Designing a minibinder against phosphoheptose isomerase

The target is a bacterial phosphoheptose isomerase, or possibly one domain of it: MQISWNNYVQRISKLLTSVEVSISGGNSLSLEDGFIHWVQKTEELRNTNRTVFFIGNGASASMASHFSADLTKNAQINTKVFTDLSLLTAIGNDLGFEYVFSVPFARDVCSGDMLVVISCSGESPNVVNTIRLAQSMQEKQIFCVSLTGKHFSNTVRQLGDLNFYVPTNAYGECESCHAIILHHWMDSIQVKS

The starting binder has 63 residues: SREAQLRQAERMARFLREQVRQQEAIAAAQGGPDANPILRENTELVRRMLAKFEAKIERLRNQ

Computed backbone of the complex, before any changes:
């Protein structure tokens, strides 16, 4: 059933105000405190010249690439994505597609870096493996932020340090809300020239 | 080169072995591998990654 444009706009607005933020251990934050926390961690990372890694599949890979470019250009932050075709196919063929992000992440990550995971389902093995690996490197103190949706108890949401959960089963709604969350974060950290 | 690939795989395997060792020590301090299911699952992932690199090293040495 197709909904009207106006009802669709109202639906997206309701989802955005219904985003649930949690930290490690399952405790909640308000949405405003979630953004404050993420911005503070991002500013610390910029001041220490560390790197933000973005991972995701499909539309979330496109968002990863876009926000990597946006942070580099407009926030003066080092960023990395693993979307090069040669890299993906080499690792996928050699080790398995579930390792295409975690292997290069393990090679490149340094103490104090940030990992941003964009995954509507929160269940894709290649993103789950990467946030698990990041969490296993306790000595590096990697700050893991995730954007999820669909099932409340998805695997990615249960891991890492900060999660934004969009309560929808529809991929289009989830992806739209993730992009808006990412833009708000980016607008909050941009550097005026 | 095959020699460069072997050195890189060996470096990764050494790194992953150290990660397993550290996680097993944390688990032991917490009362064993079942005391922290998240740590257990994370350690199992790192062991699987290590196994992949050990197999890659064996293939490269036998070429």
């Amino acid at each position: 059933m197709q909904i009207s444009w106006n009802n669709y706009v109202q639906r997206i607005s309701k989802l955005l105000t219904s985003v649930e933020v949690s930290i490690s251990g399952g405790n909640s934050l308000s949405l405003e405190d979630g953004f404050i926390h993420w911005v503070q961690k991002t500013e610390e990372l910029r001041n220490t010249n560390r790197t933000v890694f973005f991972i995701g599949n499909g539309a979330s890979a496109s968002m990863a690439s876009h926000f990597s470019a946006d942070l580099t250009k407009n926030a003066q932050i080092n960023t990395k994505v693993f979307t090069d075709l040669s890299l993906l196919t080499a690792i996928g063929n050699d080790l398995g597609f579930e390792y295409v992000f975690s292997v290069p992440f393990a090679r490149d990550v340094c103490s104090g870096d940030m990992l941003v995971v964009i995954s509507c389902s929160g269940e894709s093995p290649n993103v789950v493996n990467t946030i698990r690996l990041a969490q296993s490197m306790q000595e590096k103190q990697i700050f893991c932020v995730s954007l999820t949706g669909k099932h409340f108890s998805n695997t990615v949401r249960q891991l890492g340090d900060l999660n934004f959960y969009v309560p929808t089963n529809a991929y289009g709604e989830c992806e739209s809300c993730h992009a808006i969350i990412l833009h708000h974060w980016m607008d909050s950290i941009q550097v005026k020239s | 080169s095959r020699e460069a690939q072997l050195r890189q795989a060996e470096r990764m395997a050494r790194f992953l072995r150290e990660q397993v060792r550290q996680q097993e020590a944390i688990a032991a301090a917490q009362g064993g591998p079942d005391a922290n299911p998240i740590l257990r699952e994370n350690t199992e992932l790192v062991r699987r990654m290590l196994a992949k690199f050990e197999a890659k090293i064996e293939r490269l040495r036998n070429q």

The site is a mostly helical surface of the target. Leu95, Tyr99, Val103, Ala106, Leu133 and Met137 offer nonpolar surface, among charged residues such as Asp94, Arg107, Arg132 and Glu139. The binder lays two helices against it, the first presenting Met12, Phe15, Gln19 and Gln23, the second Glu41, Asn42, Leu45, Met49, Lys52, Phe53 and Lys56. All structures and outcomes here are computed rather than measured, and real binding may differ. Each trial modifies the running best, beginning with the starting binder.

Is the Ile26Gln + Glu41Gly + Leu45Phe version a better binder than the starting design? Yes, it is predicted to be better, and it becomes the running best. Leu45 lay against the target's Asn129, Arg132 and Leu133. The larger phenylalanine gives up Leu133 but reaches Tyr99 and Ser102, the latter previously covered by the binder's Met49. Gln26 hydrogen bonds to the target's Gln138, which isoleucine only grazed, while Gly41 loses most of the contact with Arg132. The ring and the hydrogen bond are both plausible gains, but we cannot divide the credit.

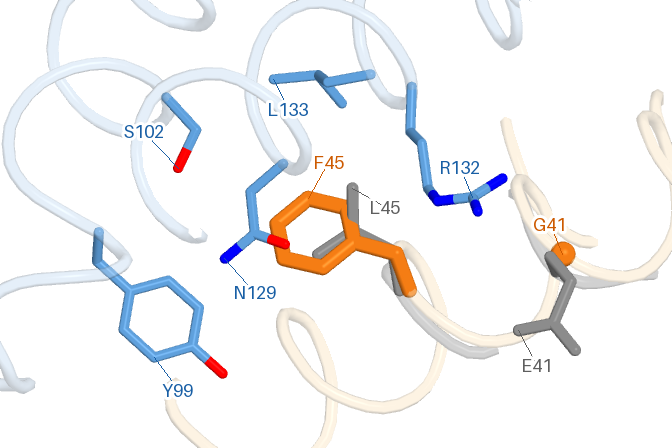
Leu45Phe and Glu41Gly near the target's Tyr99, Ser102 and Arg132, with old side chains in gray, new ones in orange and target residues in blue. Dashes in these pictures mark polar contacts in a single prediction; the text counts only contacts that most of the models share.

Does Gly41Leu + Asn42Glu + Lys56His reduce how well the binder holds on? Yes, the predicted hold is greatly reduced. The variant cannot be placed reliably, so we have only the old contacts to reason from. Gly41 sat near the target's Arg132, Asn42 hydrogen bonded to it, and Lys56 formed a salt bridge with Asp94. Histidine, shorter and mostly uncharged, is probably a poor replacement in that bridge, though any of these mutations could be responsible.

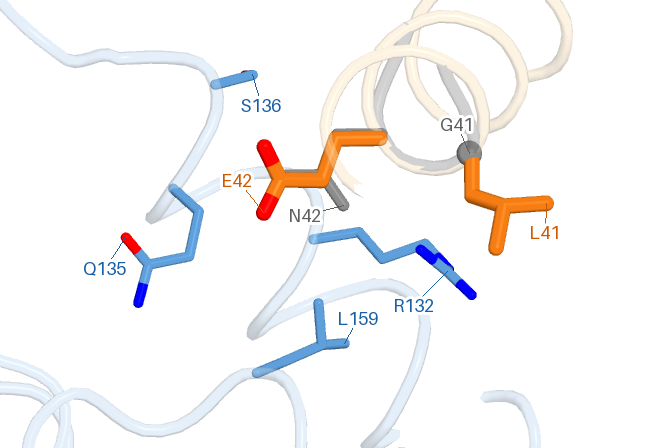
Asn42Glu and Gly41Leu, laid onto the earlier pose, near the target's Arg132 and Gln135.

Assume Met49Leu is introduced. Is binding predicted to drop? Yes, and steeply. Methionine touched the target's Tyr99, Val103 and Leu133, whereas leucine keeps only Tyr99. A new contact between the binder's Phe15 and the target's Lys140 does not compensate. Both side chains are nonpolar, so the likely issue is shape: leucine is branched and does not reach as far across this patch.

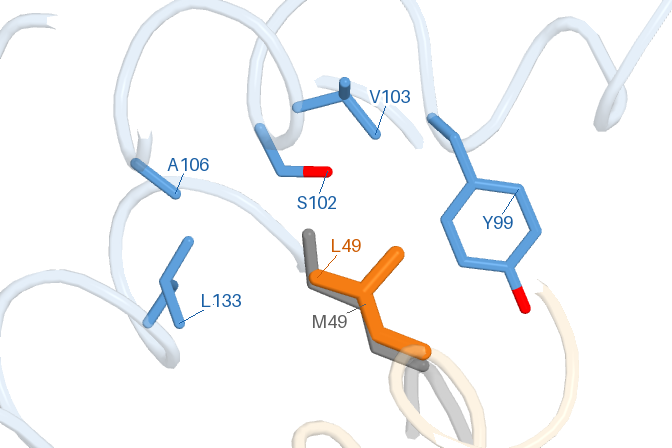
Met49Leu among the target's Tyr99, Val103 and Leu133.

Does Gly41Ala + Phe45Leu + Lys56Val improve binding? No, it makes predicted binding much worse. Ala41, like glycine, only brushes the target's Arg132. Returning to Leu45 regains Leu133 but surrenders Tyr99 and Ser102, and Val56 exchanges the salt bridge with Asp94 for a glancing touch on Leu95. The missing ring, the missing charge or both could explain the fall.

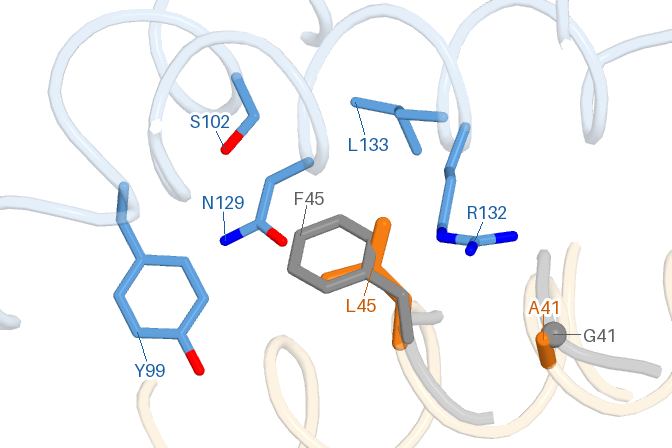
Phe45Leu and Gly41Ala beside the target's Tyr99, Ser102 and Arg132.

Is the Lys52Arg version a better binder than the running best? No, it is predicted to be far poorer. Lysine rested on the target's Tyr99. Arginine hydrogen bonds to that tyrosine and forms a salt bridge with Glu98, which sounds attractive, but the whole binder shifts. Its Gln23, Asn42 and Phe45 lose their packing against Ser136, Arg132 and Tyr99 respectively. Although its Gln5 and Gln8 find new contacts, its Arg11 approaches the target's Arg107, another positive charge. The local gain seems to come at the expense of the wider fit.

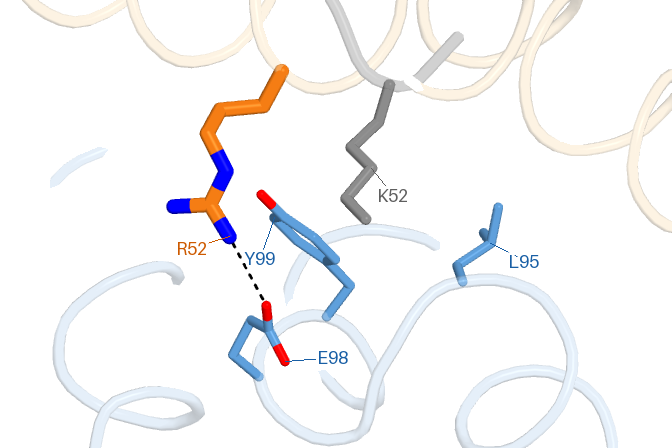
Lys52Arg with the target's Leu95, Glu98 and Tyr99.

Does Met12Gln + Phe15Glu + Gln23Phe loosen the binder's hold? Yes, the modelled hold is much weaker, and no dependable arrangement emerges. Met12 had covered the target's Ala106 and Arg107, Phe15 its Met137, and Gln23 its Ser136. Making the first two polar probably spoils nonpolar packing, and a ring at position 23 may crowd the serine, but these effects cannot be separated.

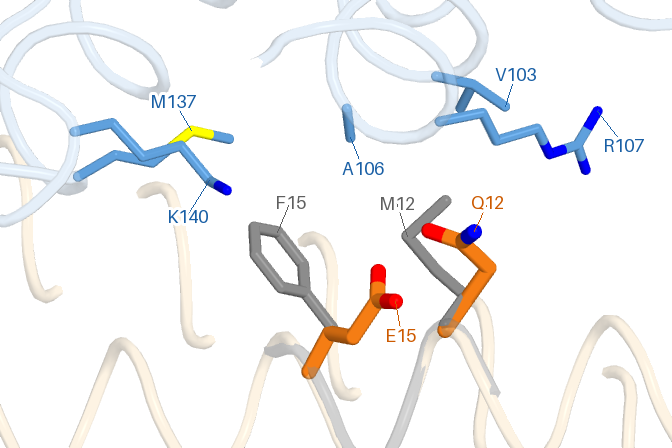
Met12Gln and Phe15Glu, laid onto the earlier pose, near the target's Ala106, Arg107 and Met137.

Suppose we introduce Gln19Leu + Lys52Gln + Arg59Tyr. Is binding predicted to drop? Yes, by a large margin. Leu19 settles on the target's Ser136 and Met137, which glutamine only skimmed. Gln52 hydrogen bonds to Tyr99 instead of resting on it, and Tyr59 loses a faint contact with Asp94. Again the binder shifts, losing packing at its Gln23 and Asn42. Both shifted variants bond position 52 to Tyr99, which is suggestive, though here that mutation is not isolated.

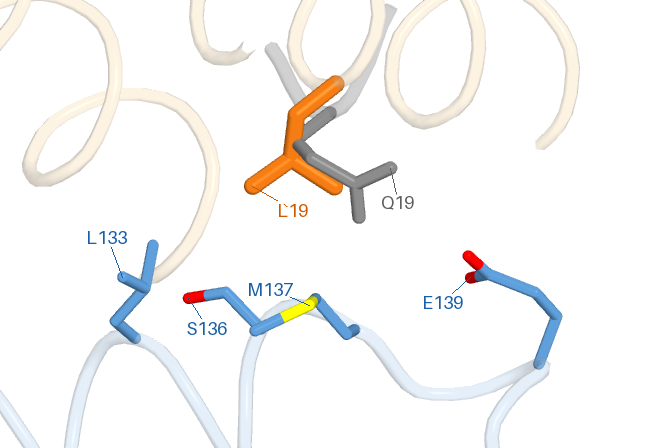
Gln19Leu beside the target's Ser136, Met137 and Glu139.

Does Gln8Glu improve binding? Yes, in the prediction it does, and Glu8 is carried forward. Glutamine had no consistent partner, while glutamate, similar in size but negative, forms a salt bridge with the target's Arg107. The gain belongs to this one mutation, although that does not prove the bridge is its cause.

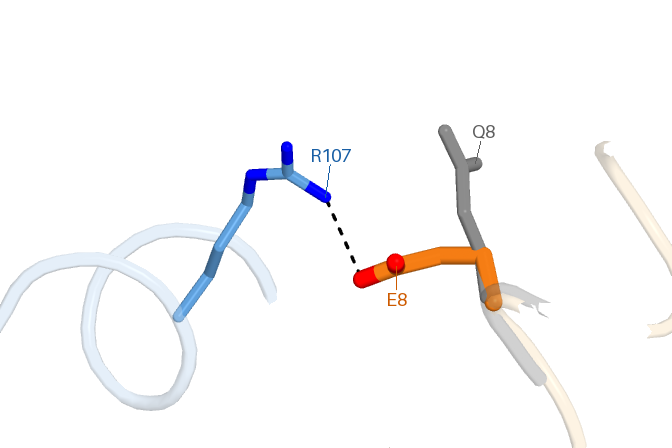
Gln8Glu with the target's Arg107.

Is the Gln19Tyr + Val46Leu + Met49Phe version a better binder than the running best? Yes, it is computed to be better, and all three mutations are kept. Tyr19 preserves the hydrogen bond that Gln19 most recently made to the target's Glu139, and spreads its ring over Ser136, Met137 and Glu139. Leu46 lies against Ser136, which valine scarcely reached. Phe49 keeps Tyr99 and Val103 and trades Leu133 for Ser102, while the binder's Phe45 leaves Ser102 and its Phe53 leaves Val103. Together, the larger side chains appear to fill the interface better.

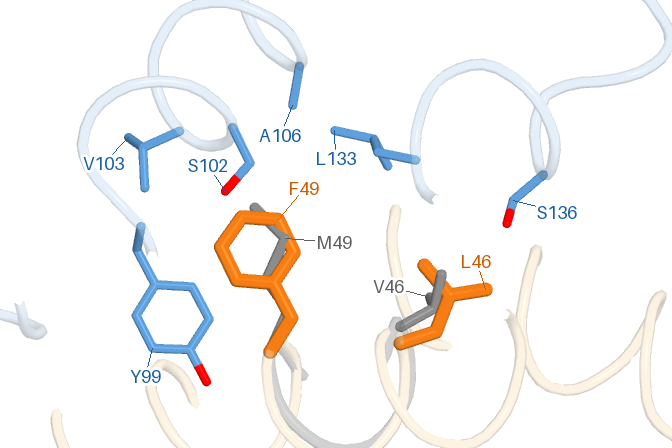
Met49Phe and Val46Leu among the target's Tyr99, Ser102, Val103 and Ser136.

Does Tyr19Asp + Gly41Asp + Phe45Val weaken the hold on the target? Yes, the expected hold is far weaker, and the binder's position becomes uncertain. Short side chains replace the ring that covered the target's Ser136 and Met137 and the ring that spanned Tyr99 to Arg132, which probably removes much of the packing. Any attraction between Asp41 and the nearby Arg132 is not enough to offset the damage.

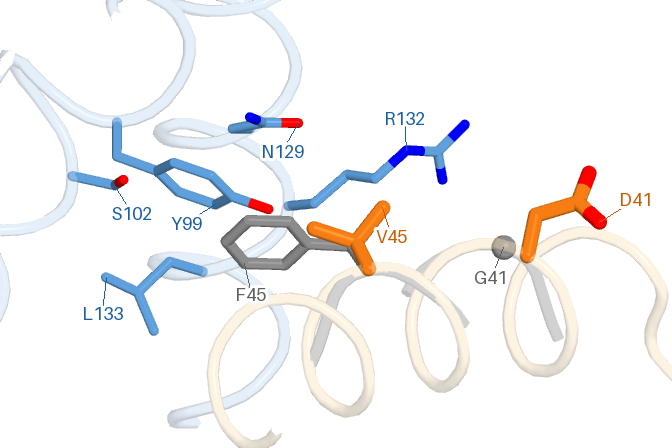
Phe45Val and Gly41Asp, laid onto the earlier pose, near the target's Tyr99, Asn129 and Arg132.

Assume Glu8Arg is introduced. Is binding predicted to drop? No, it is predicted to stay about level, and the running best keeps Glu8. The salt bridge with the target's Arg107 disappears, and arginine finds no lasting partner. The bridge therefore seems dispensable in this design. The contacts do not explain why gaining glutamate helped earlier while losing it now costs so little.

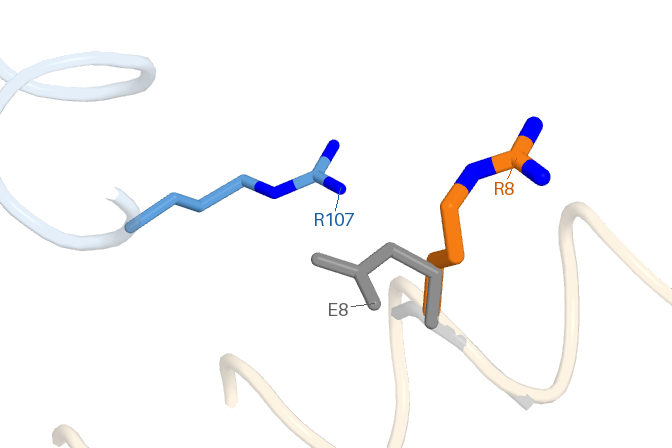
Glu8Arg with the target's Arg107.

Does Glu8Thr + Leu46His + Lys56Pro improve binding? No, computed binding is much worse, with no trustworthy placement. The old side chains met the target's Arg107, Ser136 and Asp94 respectively. Since position 8 has just tolerated a change, suspicion falls on the others. Histidine puts a polar ring where leucine fitted, and proline both removes a charge and tends to break a helix.

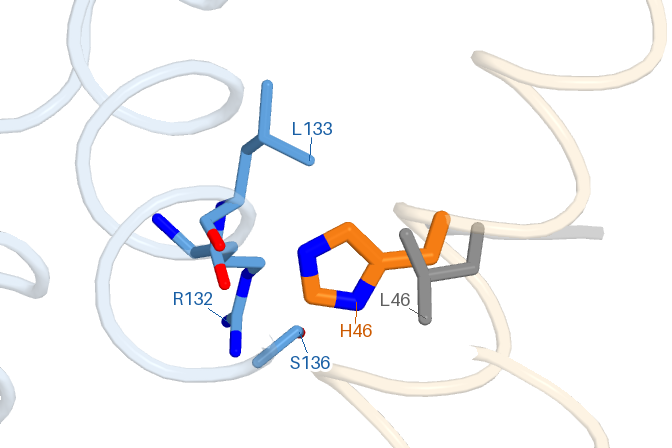
Leu46His, laid onto the earlier pose, near the target's Arg132, Leu133 and Ser136.

Is the Tyr19Gln + Gln23Ser + Phe45Met version a better binder than the running best? No, it is predicted to be poorer. Gln19 only skims the surface that tyrosine covered, and the shorter Ser23 loses the hydrogen bond and packing with the target's Ser136. Met45 retains Asn129, Arg132 and Leu133 but misses Tyr99. The binder's Phe15 and Phe53 pick up Leu133 and Val103, apparently too little to repay those losses.

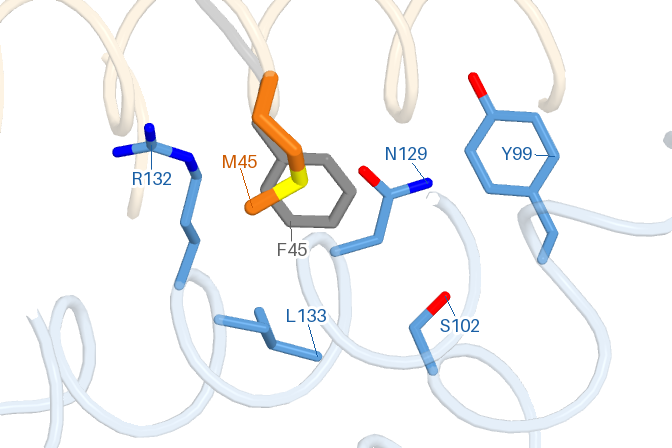
Phe45Met among the target's Tyr99, Asn129, Arg132 and Leu133.

Does Lys52Met reduce the binder's hold? No, the predicted hold is about the same, and Lys52 stays. Lysine lay along the target's Tyr99 and hydrogen bonded to the backbone of Leu95, while methionine makes nonpolar contact with both. Elsewhere, the binder's Phe53 leaves Leu95 and its Lys56 loses the bridge to Asp94. A slender chain against Tyr99 may thus matter more than the charge at position 52, and the Lys56 bridge is evidently not always needed.

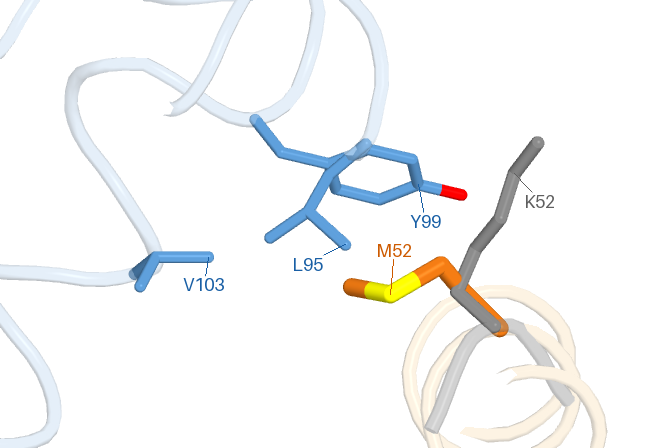
Lys52Met beside the target's Leu95, Tyr99 and Val103.

Suppose we introduce Ile38Leu. Is binding predicted to drop? No, it is predicted to remain roughly level, so Ile38 is retained. Isoleucine touched the target's Leu159, and leucine touches Gln158 as well. These similar nonpolar side chains seem to serve equally well, despite the added contact.

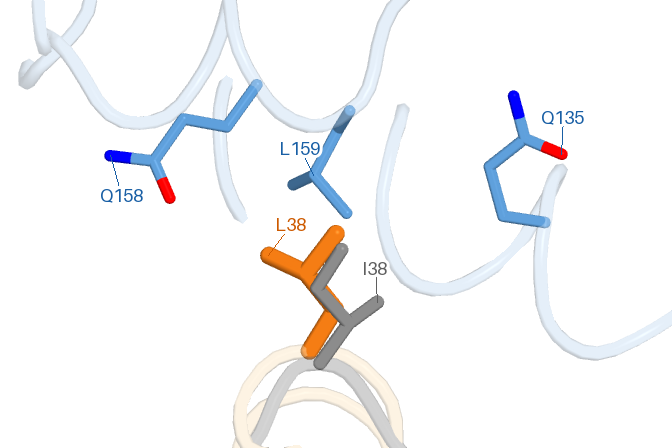
Ile38Leu near the target's Gln135, Gln158 and Leu159.

Does Phe15Ile + Tyr19Asn + Arg59Lys improve binding? No, modelled binding is far worse. Phe15 covered the target's Ala106 and Met137, but isoleucine only grazes Met137. Asn19 hardly reaches tyrosine's former partners, and Lys59 lacks the salt bridge that Arg59 makes to Asp94 in the running best. The binder's Gln23 also loses its hydrogen bond and Lys56 its packing, though Phe49 gains Leu133. Removing neighbouring rings from the first helix plausibly leaves the area around Met137 poorly covered.

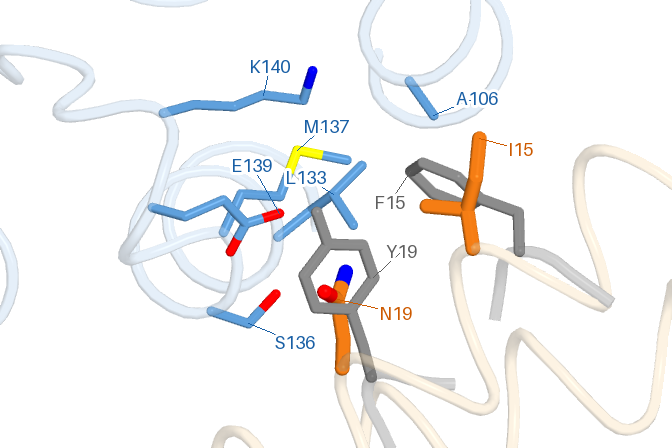
Tyr19Asn and Phe15Ile near the target's Ala106, Ser136, Met137 and Glu139.

Is the Phe15Leu + Gly41Glu + Arg59His version a better binder than the running best? No, they are predicted to be on par, and the running best stands. Leu15 only brushes the target's Ala106 and Met137, His59 loses the bridge to Asp94, and the binder's Lys56 stops packing there. Glu41, however, forms a salt bridge with Arg132, which glycine hardly touched. Either that offsets the losses or they are small, which would point to Tyr19Asn as the main problem in the previous trial.

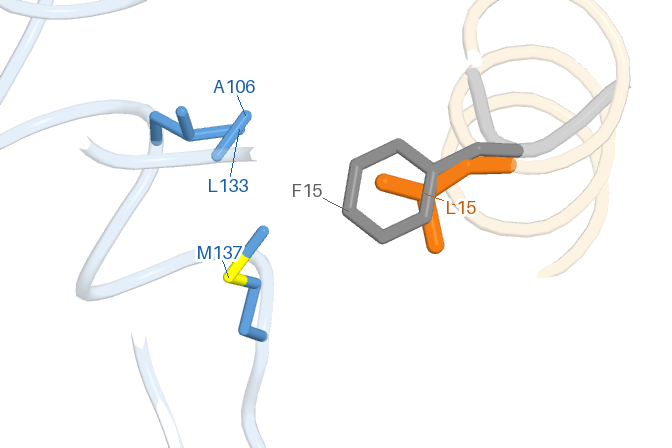
Phe15Leu beside the target's Ala106, Leu133 and Met137.

The overall best carries Gln8Glu + Gln19Tyr + Ile26Gln + Glu41Gly + Leu45Phe + Val46Leu + Met49Phe. It is predicted to bind far better than the start, with a confidently modelled interface. Its sequence is: SREAQLREAERMARFLREYVRQQEAQAAAQGGPDANPILRGNTEFLRRFLAKFEAKIERLRNQ

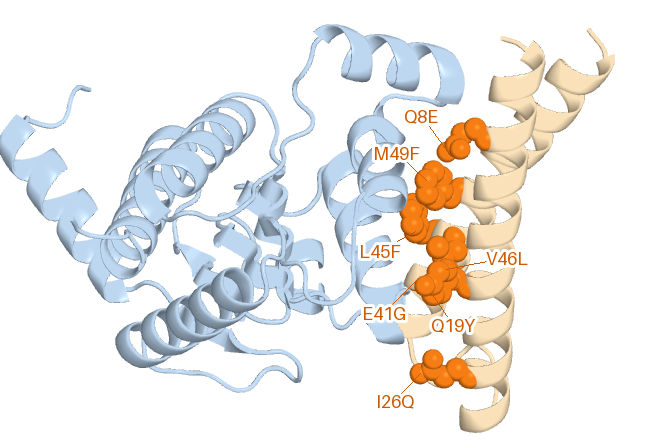
The whole final complex, with the target in pale blue, the binder in pale orange and side chains that differ from the start as orange spheres.

What, then, does this target want from a binder? The predictions favor large side chains across its nonpolar surface: Phe45 and Phe49 around the target's Tyr99, Val103 and Leu133, Leu46 against Ser136, and Tyr19 over Met137 with a hydrogen bond to Glu139. The binder's Met12, Phe15, Ile38 and Phe53 extend this packing. Most of the evidence comes from combined mutations, but position 49 is sensitive on its own, as is position 52, where lysine or methionine suits the target's Tyr99.

Around that core, the favored design has Gln23, Gln26 and Asn42 hydrogen bonding to the target's Ser136, Gln138 and Arg132. Its Glu8 pairs with Arg107, and its Lys56 and Arg59 with Asp94, though each of these bridges is lost in some variant without a clear predicted cost. The predictions argue against leucine at 49 and arginine at 52, conservative as both look. Less directly, they also discourage smaller side chains at 19 and 45, polar ones at 12 and 15, and proline within the second helix.